The target is a DUF2793 domain-containing protein from the Rhizobium/Agrobacterium group, and the sequence shown may be a single domain of it. Its binding site combines β-strands rich in aromatic and aliphatic side chains with loops that carry many charged ones.

Target sequence: MAFSGLHVVCAYAGASFMRDREQTVLGKVQWSESPATGVTTTNHAPPPLDETTGQPVFRIRTSSDAWVSVGPEPNATSGTRFLVPANIDFDIYVEAGDKLQWIST

The starting design, a 68-residue minibinder: QSRLEAFLNYVAYLIPHMARHYRRKVREEREAGKEVTRERLEELRRLYGRMLAMNVRQGLRQYLGINV

In silico complex, binder last:
Amino acid sequence: MAFSGLHVVCAYAGASFMRDREQTVLGKVQWSESPATGVTTTNHAPPPLDETTGQPVFRIRTSSDAWVSVGPEPNATSGTRFLVPANIDFDIYVEAGDKLQWIST
Amino acid sequence: QSRLEAFLNYVAYLIPHMARHYRRKVREEREAGKEVTRERLEELRRLYGRMLAMNVRQGLRQYLGINV
């Protein structure tokens, strides 16, 4: 059965300036989750490891275009949100305590 | 078309998102008893400005296929 829905991986960002030929690389994975539409993740972003490296990132993948909200109390239905296009790895740097909620477009 | 509109909406989302990041960091340092000087505030603004720029760069690629 083909993947359907949204999957989010929370990981620390790698030190990209140390690898000047590479794009942002996810480092140590902290958790992953596939919340149902309209359901907020149970996990949240950890604090950064330090100021210049180790910032938390959500890598988001959806089977179809989705409205996504990120924050301590995300609301993809009525709150601030952005579009995540289907079938790409979408990265966003996030804050400690951030969670994710999504709905179908 | 809708990809450009999605990117512009994403940038509009990112600006207050990064501003909240900056304000939270300043608050945390003050609550920890640190002296938050003018120089430290400028340093933090540069840090969160770079993070905003990184998210915008990713957005250019993710929405528009533009690599910078």
């Amino acid at each position: 059965m083909a993947f359907s829905g949204l999957h989010v991986v929370c990981a620390y960002a790698g030190a990209s300036f140390m690898r000047d030929r590479e794009q942002t690389v996810l480092g140590k994975v902290q958790w992953s989750e596939s919340p149902a539409t309209g359901v907020t993740t149970t996990n949240h972003a950890p604090p950064p490891l330090d100021e210049t490296t180790g910032q938390p990132v959500f890598r988001i993948r959806t089977s179809s275009d989705a409205w996504v909200s990120v924050g301590p109390e995300p609301n993809a239905t009525s709150g601030t949100r952005f579009l995540v296009p289907a079938n790409i790895d979408f990265d966003i740097y996030v804050e400690a305590g951030d969670k994710l909620q999504w709905i179908s477009t | 078309q809708s990809r450009l509109e999605a990117f512009l909406n994403y940038v509009a989302y990112l600006i207050p998102h990064m501003a909240r990041h900056y304000r939270r960091k300043v608050r945390e340092e003050r609550e920890a008893g640190k002296e938050v000087t003018r120089e430290r505030l400028e340093e933090l603004r540069r840090l969160y400005g770079r993070m905003l720029a990184m998210n915008v760069r990713q957005g250019l690629r993710q929405y528009l296929g533009i690599n910078v």

Both the structures and the effects on binding described here are inferred by computation, not observed in experiments.

The binder meets the target with two helices. Helix 1 runs past target residues T80 to L83 and on toward V94 and E95, while helix 2 lies along target F90 to Y93 and reaches the loop around E51. Each variant is made from, and compared with, the best design so far, called the template.

## Variant 1: Y13F

Binder Y13, in helix 1, rests against target T80, R81 and F82 and hydrogen-bonds to the backbone of V70. Y13F removes its hydroxyl group.

The variant ranks higher and becomes the template. F13 keeps the ring contacts and now lies against target V70 without the hydrogen bond. Elsewhere, binder Q58 replaces M51 against target Y93. The patch around position 13 probably prefers a nonpolar ring, since a hydrogen bond does not always repay the cost of taking a hydroxyl out of water.

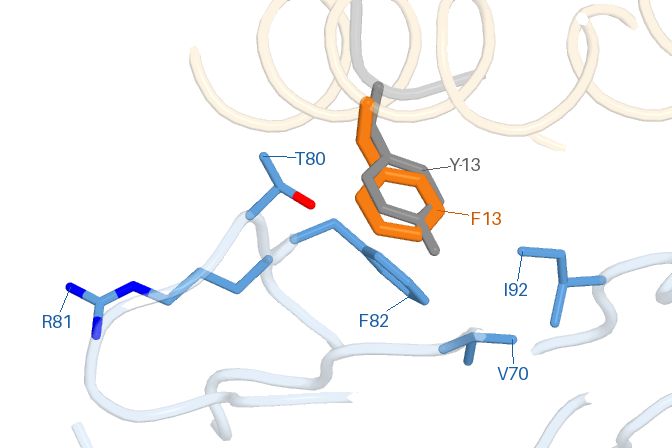
Y13F beside target V70, T80, R81, F82 and I92, with the old side chain in gray, the new one in orange and target residues in blue. Only one of the repeated predictions is pictured each time, with dashes for its possible hydrogen bonds; the discussion ignores those that don't recur across predictions.

## Variant 2: V68L

V68L lengthens the binder's last residue, which sits in a loop and hydrogen-bonds through its backbone to target R21.

Predicted binding is essentially unchanged, and the template keeps valine. L68 only grazes target R21, so the extra carbon probably finds little surface to cover.

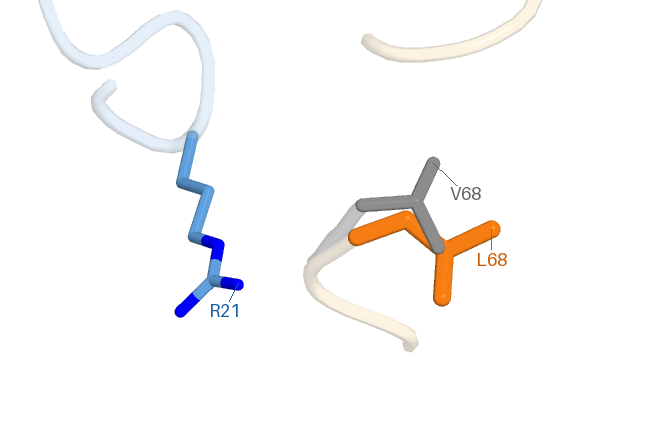
V68L with target R21.

## Variant 3: L47F, N55Q and Q62K

Three swaps come together in helix 2. In the template, binder L47 touches target E51, and binder N55 lies against target Y93 and hydrogen-bonds to its backbone. Binder Q62 contacts target F90 and D91, bonding to the backbone of D91.

The combination is expected to enhance affinity, and all three swaps are carried forward. F47 spreads over target F17, M18, T52 and Q55. Binder Q55 preserves the asparagine's contacts, while K62 lies along target I88 and F90 and bonds to the backbone of D89. In helix 1, F13 and H17 take over from Y10 against target I92. Broader packing or a lysine near an acidic stretch could help, but no single swap can be credited.

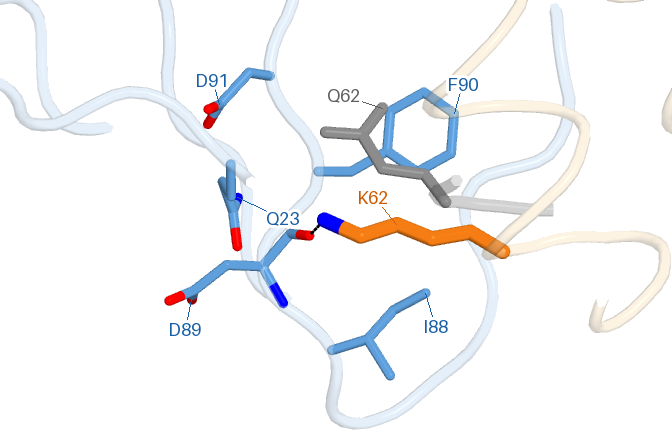
Q62K with target Q23, I88, D89, F90 and D91.

## Variant 4: Q55W

Binder Q55 touches target Y93 and hydrogen-bonds to its backbone. Q55W exchanges its flexible, amide-tipped side chain for a large indole.

By the model, this variant is far less likely to bind, and it is dropped. No reliable placement on the target emerges, so new contacts cannot be read. Tryptophan may be too bulky to approach the strand and reproduce the amide's hydrogen bond.

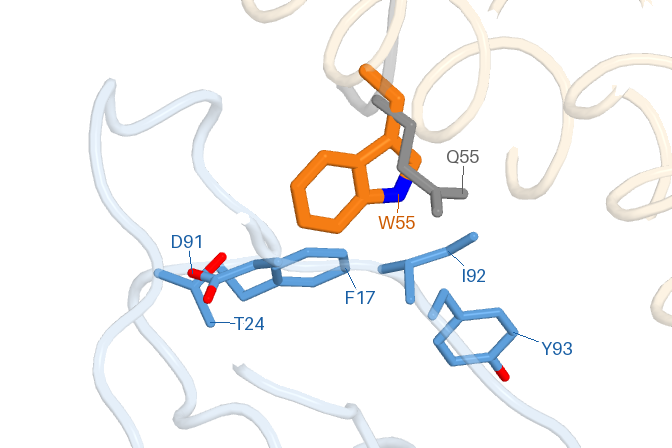
Q55W with target F17, T24, D91, I92 and Y93.

## Variant 5: R20L

In helix 1, binder R20 forms salt bridges with target E95 and D98. R20L puts a shorter, uncharged side chain there.

Predicted binding is greatly reduced, so arginine stays. L20 makes no lasting contact, and binder N9 loses its hydrogen bond to the backbone of target R81. Binder R24 picks up a salt bridge to target D98, but this apparently cannot make up for the lost interactions.

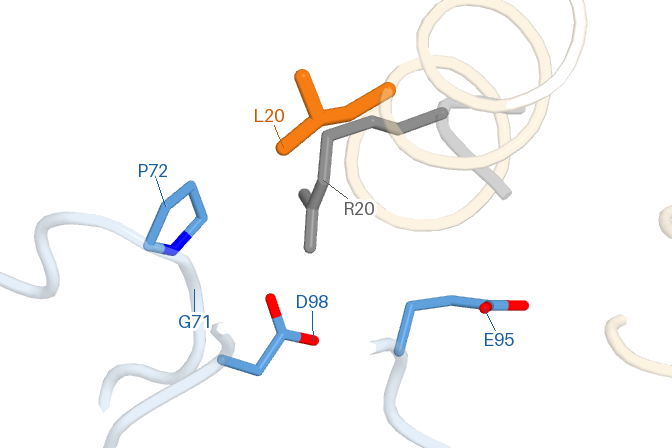
R20L with target G71, P72, E95 and D98.

## Variant 6: F47H

Binder F47 covers target F17, M18, T52 and Q55. F47H makes its ring smaller and more polar.

The variant ranks about level with the template, which is kept. H47 merely brushes target E51, T52 and Q55, while binder M51 gains contact with target Q55. Binder R20 loses its bridge to target E95, and binder R50 leaves target M18. The phenylalanine's packing seems to be worth less than its extent suggests.

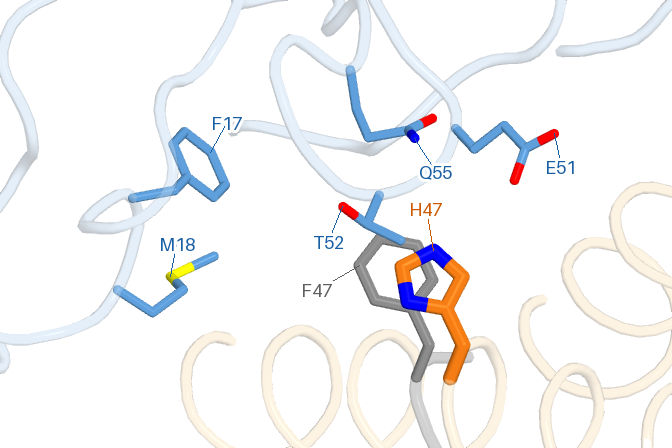
F47H with target F17, M18, E51, T52 and Q55.

## Variant 7: R20I

R20I replaces the binder arginine that pairs with target E95 and D98 with a β-branched hydrophobic residue.

This variant ranks far lower and is set aside. I20 finds no steady partner. Binder N9, R24 and Y63 also lose interactions with target R81, E95 and L83, respectively. Since leucine fares similarly, the missing charge and reach are a likelier cause than branching.

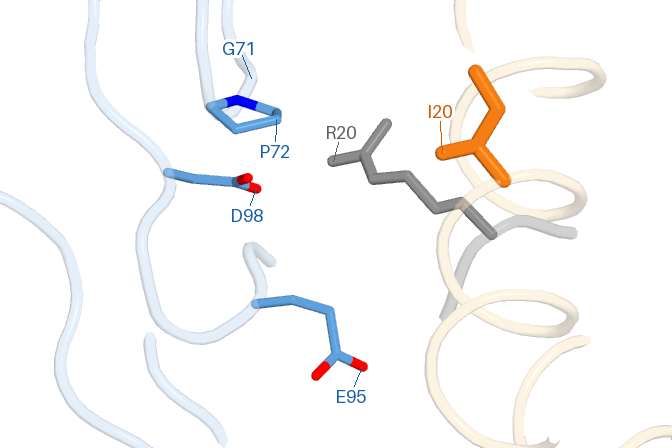
R20I with target G71, P72, E95 and D98.

## Variant 8: N9F, F13M and H21D

These swaps all fall in helix 1. Binder N9 hydrogen-bonds to the backbone of target R81, F13 nestles among target V70, T80, R81, F82 and I92, and H21 touches target V94 and E95.

Together they are expected to reduce affinity sharply, and none is kept. The model cannot settle on a bound arrangement. F9 has no side-chain hydrogen-bonding group, M13 has no ring, and D21 would bring negative charge near target E95. Any of these might contribute.

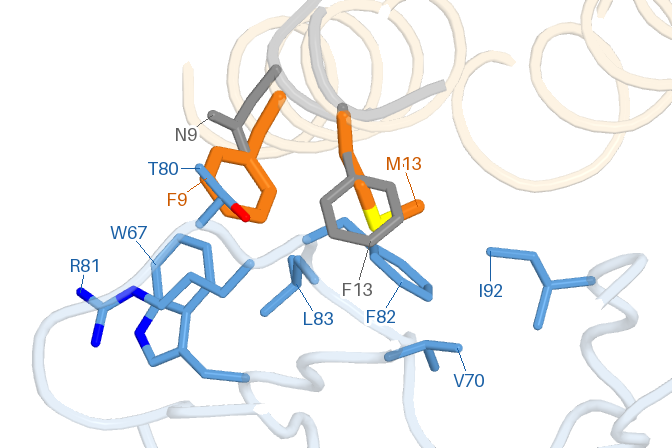
F13M and N9F, laid onto the template's pose, with target W67, V70, T80, R81, F82, L83 and I92.

## Variant 9: F13L

F13L keeps binder position 13 hydrophobic but removes the ring that contacts target V70, T80, R81, F82 and I92.

Predicted binding falls steeply, and the template retains phenylalanine. L13 still touches target T80, R81 and F82 but misses V70 and I92. Among other shifts, binder H17 also leaves target I92, and binder R20 loses its bridge to target D98. Hydrophobicity alone appears insufficient here without the ring's length and flat shape.

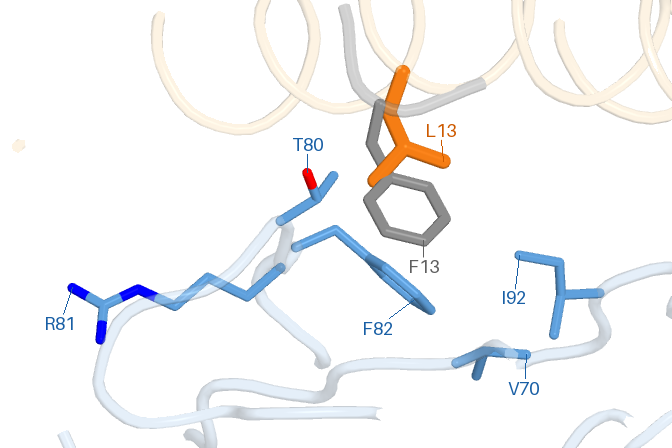
F13L with target V70, T80, R81, F82 and I92.

## Variant 10: Q58Y

Binder Q58, in helix 2, lies against target F90 and D91 and hydrogen-bonds to the backbone of D91. Q58Y introduces an aromatic ring tipped with a hydroxyl.

Predicted binding is improved, and this variant becomes the template. Y58 keeps those contacts, reaches target M18 and adds a hydrogen bond to the backbone of target D89. Nearby, binder M54 now touches target R19, while binder R50 leaves target M18. Tyrosine probably suits this spot because it covers more surface while still offering the backbone a polar partner.

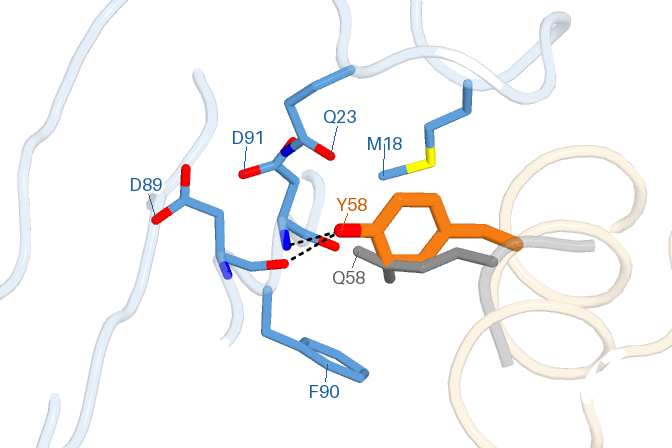
Q58Y with target M18, Q23, D89, F90 and D91.

## Variant 11: F13N

F13N places a small amide where the binder's phenyl ring meets target V70, T80, R81, F82 and I92.

The variant ranks far below the template and is discarded. Its position on the target is too uncertain to assign contacts. Asparagine would probably underfill the space and bury polar atoms against nonpolar side chains.

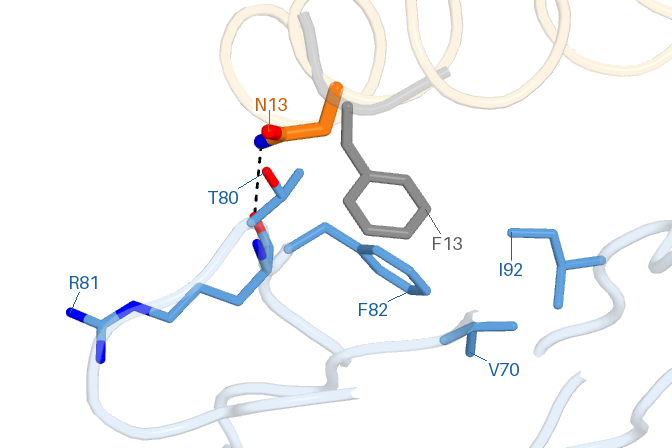
F13N with target V70, T80, R81, F82 and I92.

## Variant 12: H21Q

Binder H21 now touches target Y93, V94 and E95. It hydrogen-bonds to the backbone of E95, and its own backbone bonds to that residue too. H21Q substitutes a polar side chain of similar reach.

Expected affinity is about the same, so histidine remains. Q21 keeps the contacts with target V94 and E95 and the bond from its own backbone, while its side chain bonds to the backbone of target Y93. One hydrogen bond seems to stand in for another.

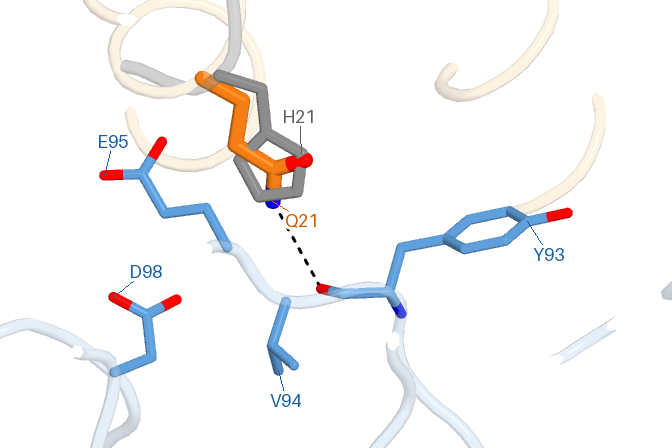
H21Q with target Y93, V94, E95 and D98.

## Variant 13: F13I, Q55K and R61M

These swaps span both helices. Binder F13 occupies the patch around target V70, F82 and I92. Binder Q55 touches target M18 and I92 and hydrogen-bonds to the backbones of D91 and Y93, and binder R61 bonds to the backbone of target R21.

The model finds this variant much less likely to bind, and the template stands. No dependable complex is predicted. Losing the ring is a plausible cause, given the other swaps at position 13, but lysine also cannot accept hydrogen bonds as glutamine can, and methionine lacks arginine's donors. Their effects cannot be separated.

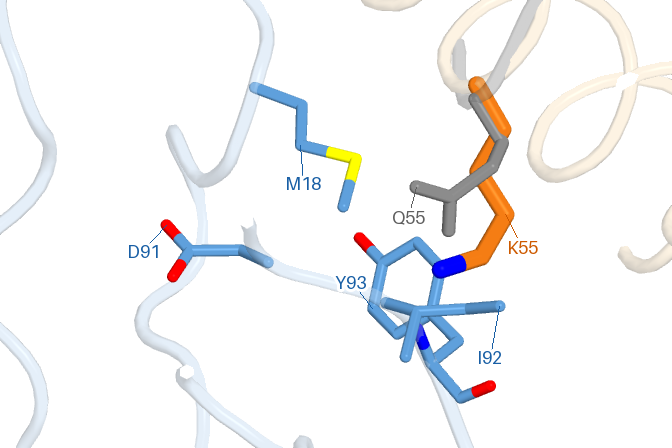
Q55K, laid onto the template's pose, with target M18, D91, I92 and Y93.

## Variant 14: F47D

In the current template, binder F47 rests only on target T52. F47D replaces it with a short acidic side chain.

The variant ranks lower and is not adopted. D47 has no persistent contact with the target. Repulsion from nearby target E51 is possible, although binder E43, also acidic, no longer sits close to that residue. The contacts alone do not explain the result.

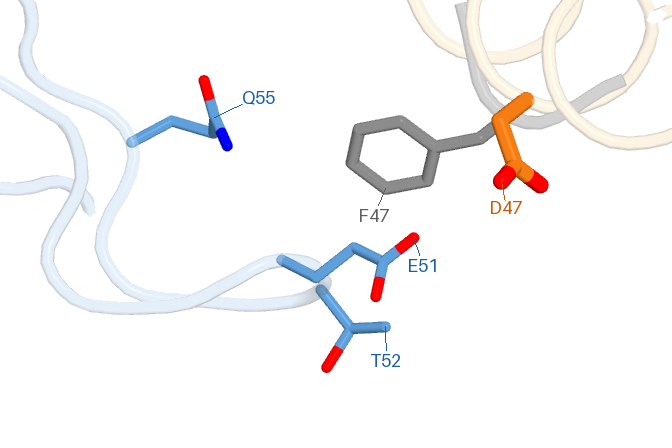
F47D with target E51, T52 and Q55.

## Variant 15: F47A

F47A trims the same binder side chain, which touches target T52, to a methyl group.

Predicted binding holds about steady, and the template keeps F47. A47 makes no regular contact either, so the ring appears dispensable. This suggests that aspartate's penalty comes from its own properties, such as its charge or weaker helix preference, more than from lost packing.

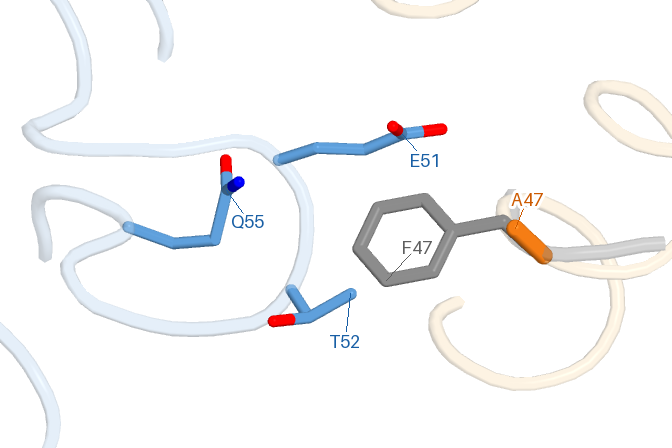
F47A with target E51, T52 and Q55.

## Variant 16: F13H

F13H gives the binder a smaller, polar aromatic ring at the position facing target V70, T80, R81, F82 and I92.

A large loss of affinity is predicted, and the swap is rejected. H13 touches only target T80 and F82. Binder M54 leaves target R19, although a salt bridge appears between binder R57 and target D20. Aromatic character alone is apparently not enough, as the patch seems to need a full-sized nonpolar ring.

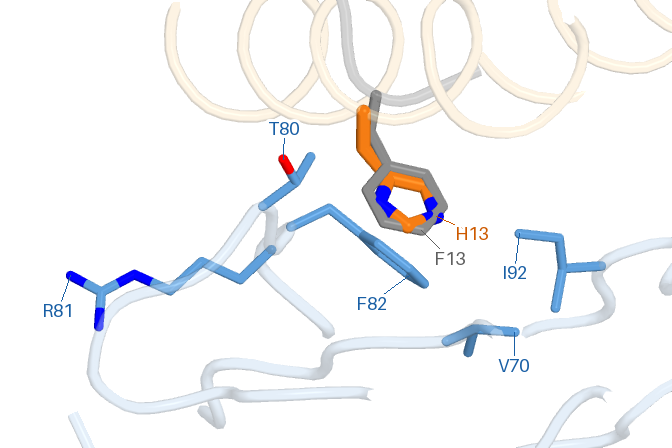
F13H with target V70, T80, R81, F82 and I92.

## Variant 17: R57M

Binder R57, in helix 2, makes only glancing contact with target R19. R57M removes its charge but keeps a long side chain.

The ranking hardly moves, and arginine is retained. M57 does not engage the target consistently. The position probably lies at the rim of the interface, where neither residue contributes much.

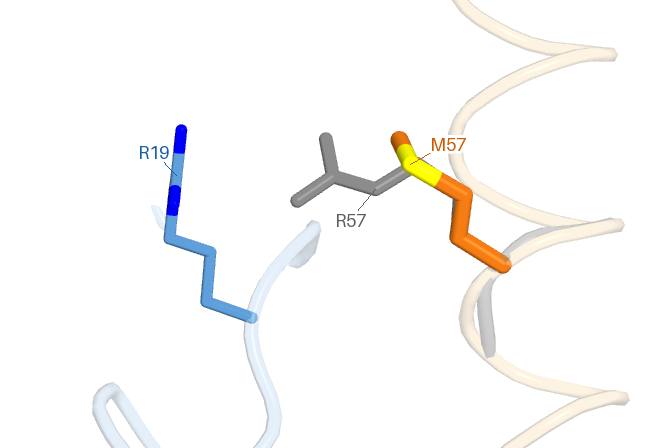
R57M with target R19.

## Variant 18: F13D

F13D puts a carboxylate in place of the binder ring that sits among target V70, T80, R81, F82 and I92.

Predicted binding is strongly reduced, leaving the template as it is. The model gives no trustworthy binding geometry. Aspartate would probably leave a gap and bury a charge among nonpolar groups, even with target R81 nearby.

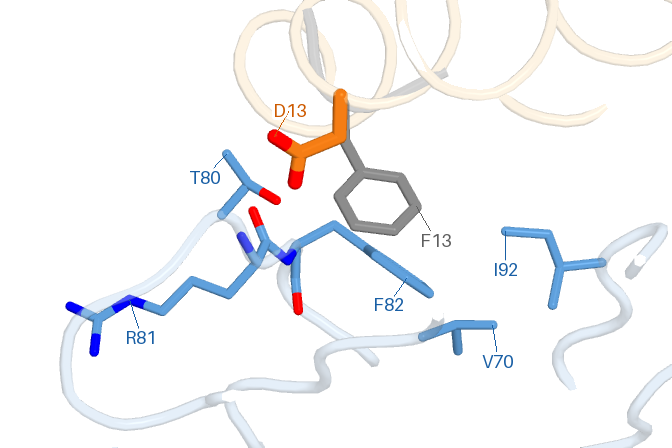
F13D, laid onto the template's pose, with target V70, T80, R81, F82 and I92.

## What the predictions favor

The best design overall is variant 10, which carries Y13F, L47F, N55Q, Q58Y and Q62K and ranks far above the starting design.

Final sequence: QSRLEAFLNYVAFLIPHMARHYRRKVREEREAGKEVTRERLEELRRFYGRMLAMQVRYGLRKYLGINV

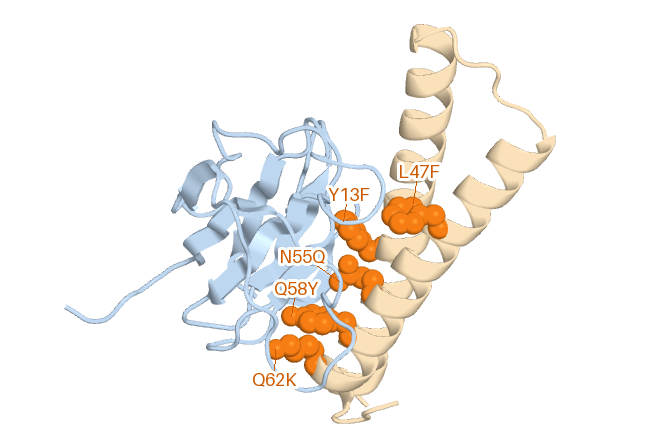
The final complex, with the target in pale blue, the binder in pale orange and side chains that differ from the start as orange spheres.

On helix 1, the predictions favor phenylalanine at position 13, reaching across target T80, R81 and F82 to V70 and I92. Tyrosine ranks lower, and leucine, histidine, asparagine and aspartate far lower. They also favor arginine over aliphatic residues at binder position 20, near target E95 and D98. Its salt bridges are not among the final design's modelled contacts, however, so charge pairing remains a tentative explanation. Binder position 21 accepts either histidine or glutamine.

On helix 2, the predictions favor side chains that both cover target D89 to Y93 and hydrogen-bond to that stretch's backbone. Tyrosine at binder position 58 is supported by a single swap, whereas glutamine at 55 and lysine at 62 enter only as part of a group. Binder positions 57 and 68 tolerate the swaps tried, and position 47 accepts phenylalanine, histidine or alanine.

By the model, the things to avoid in the binder are a smaller or polar residue at 13, an aliphatic replacement for arginine at 20, tryptophan at 55 and aspartate at 47.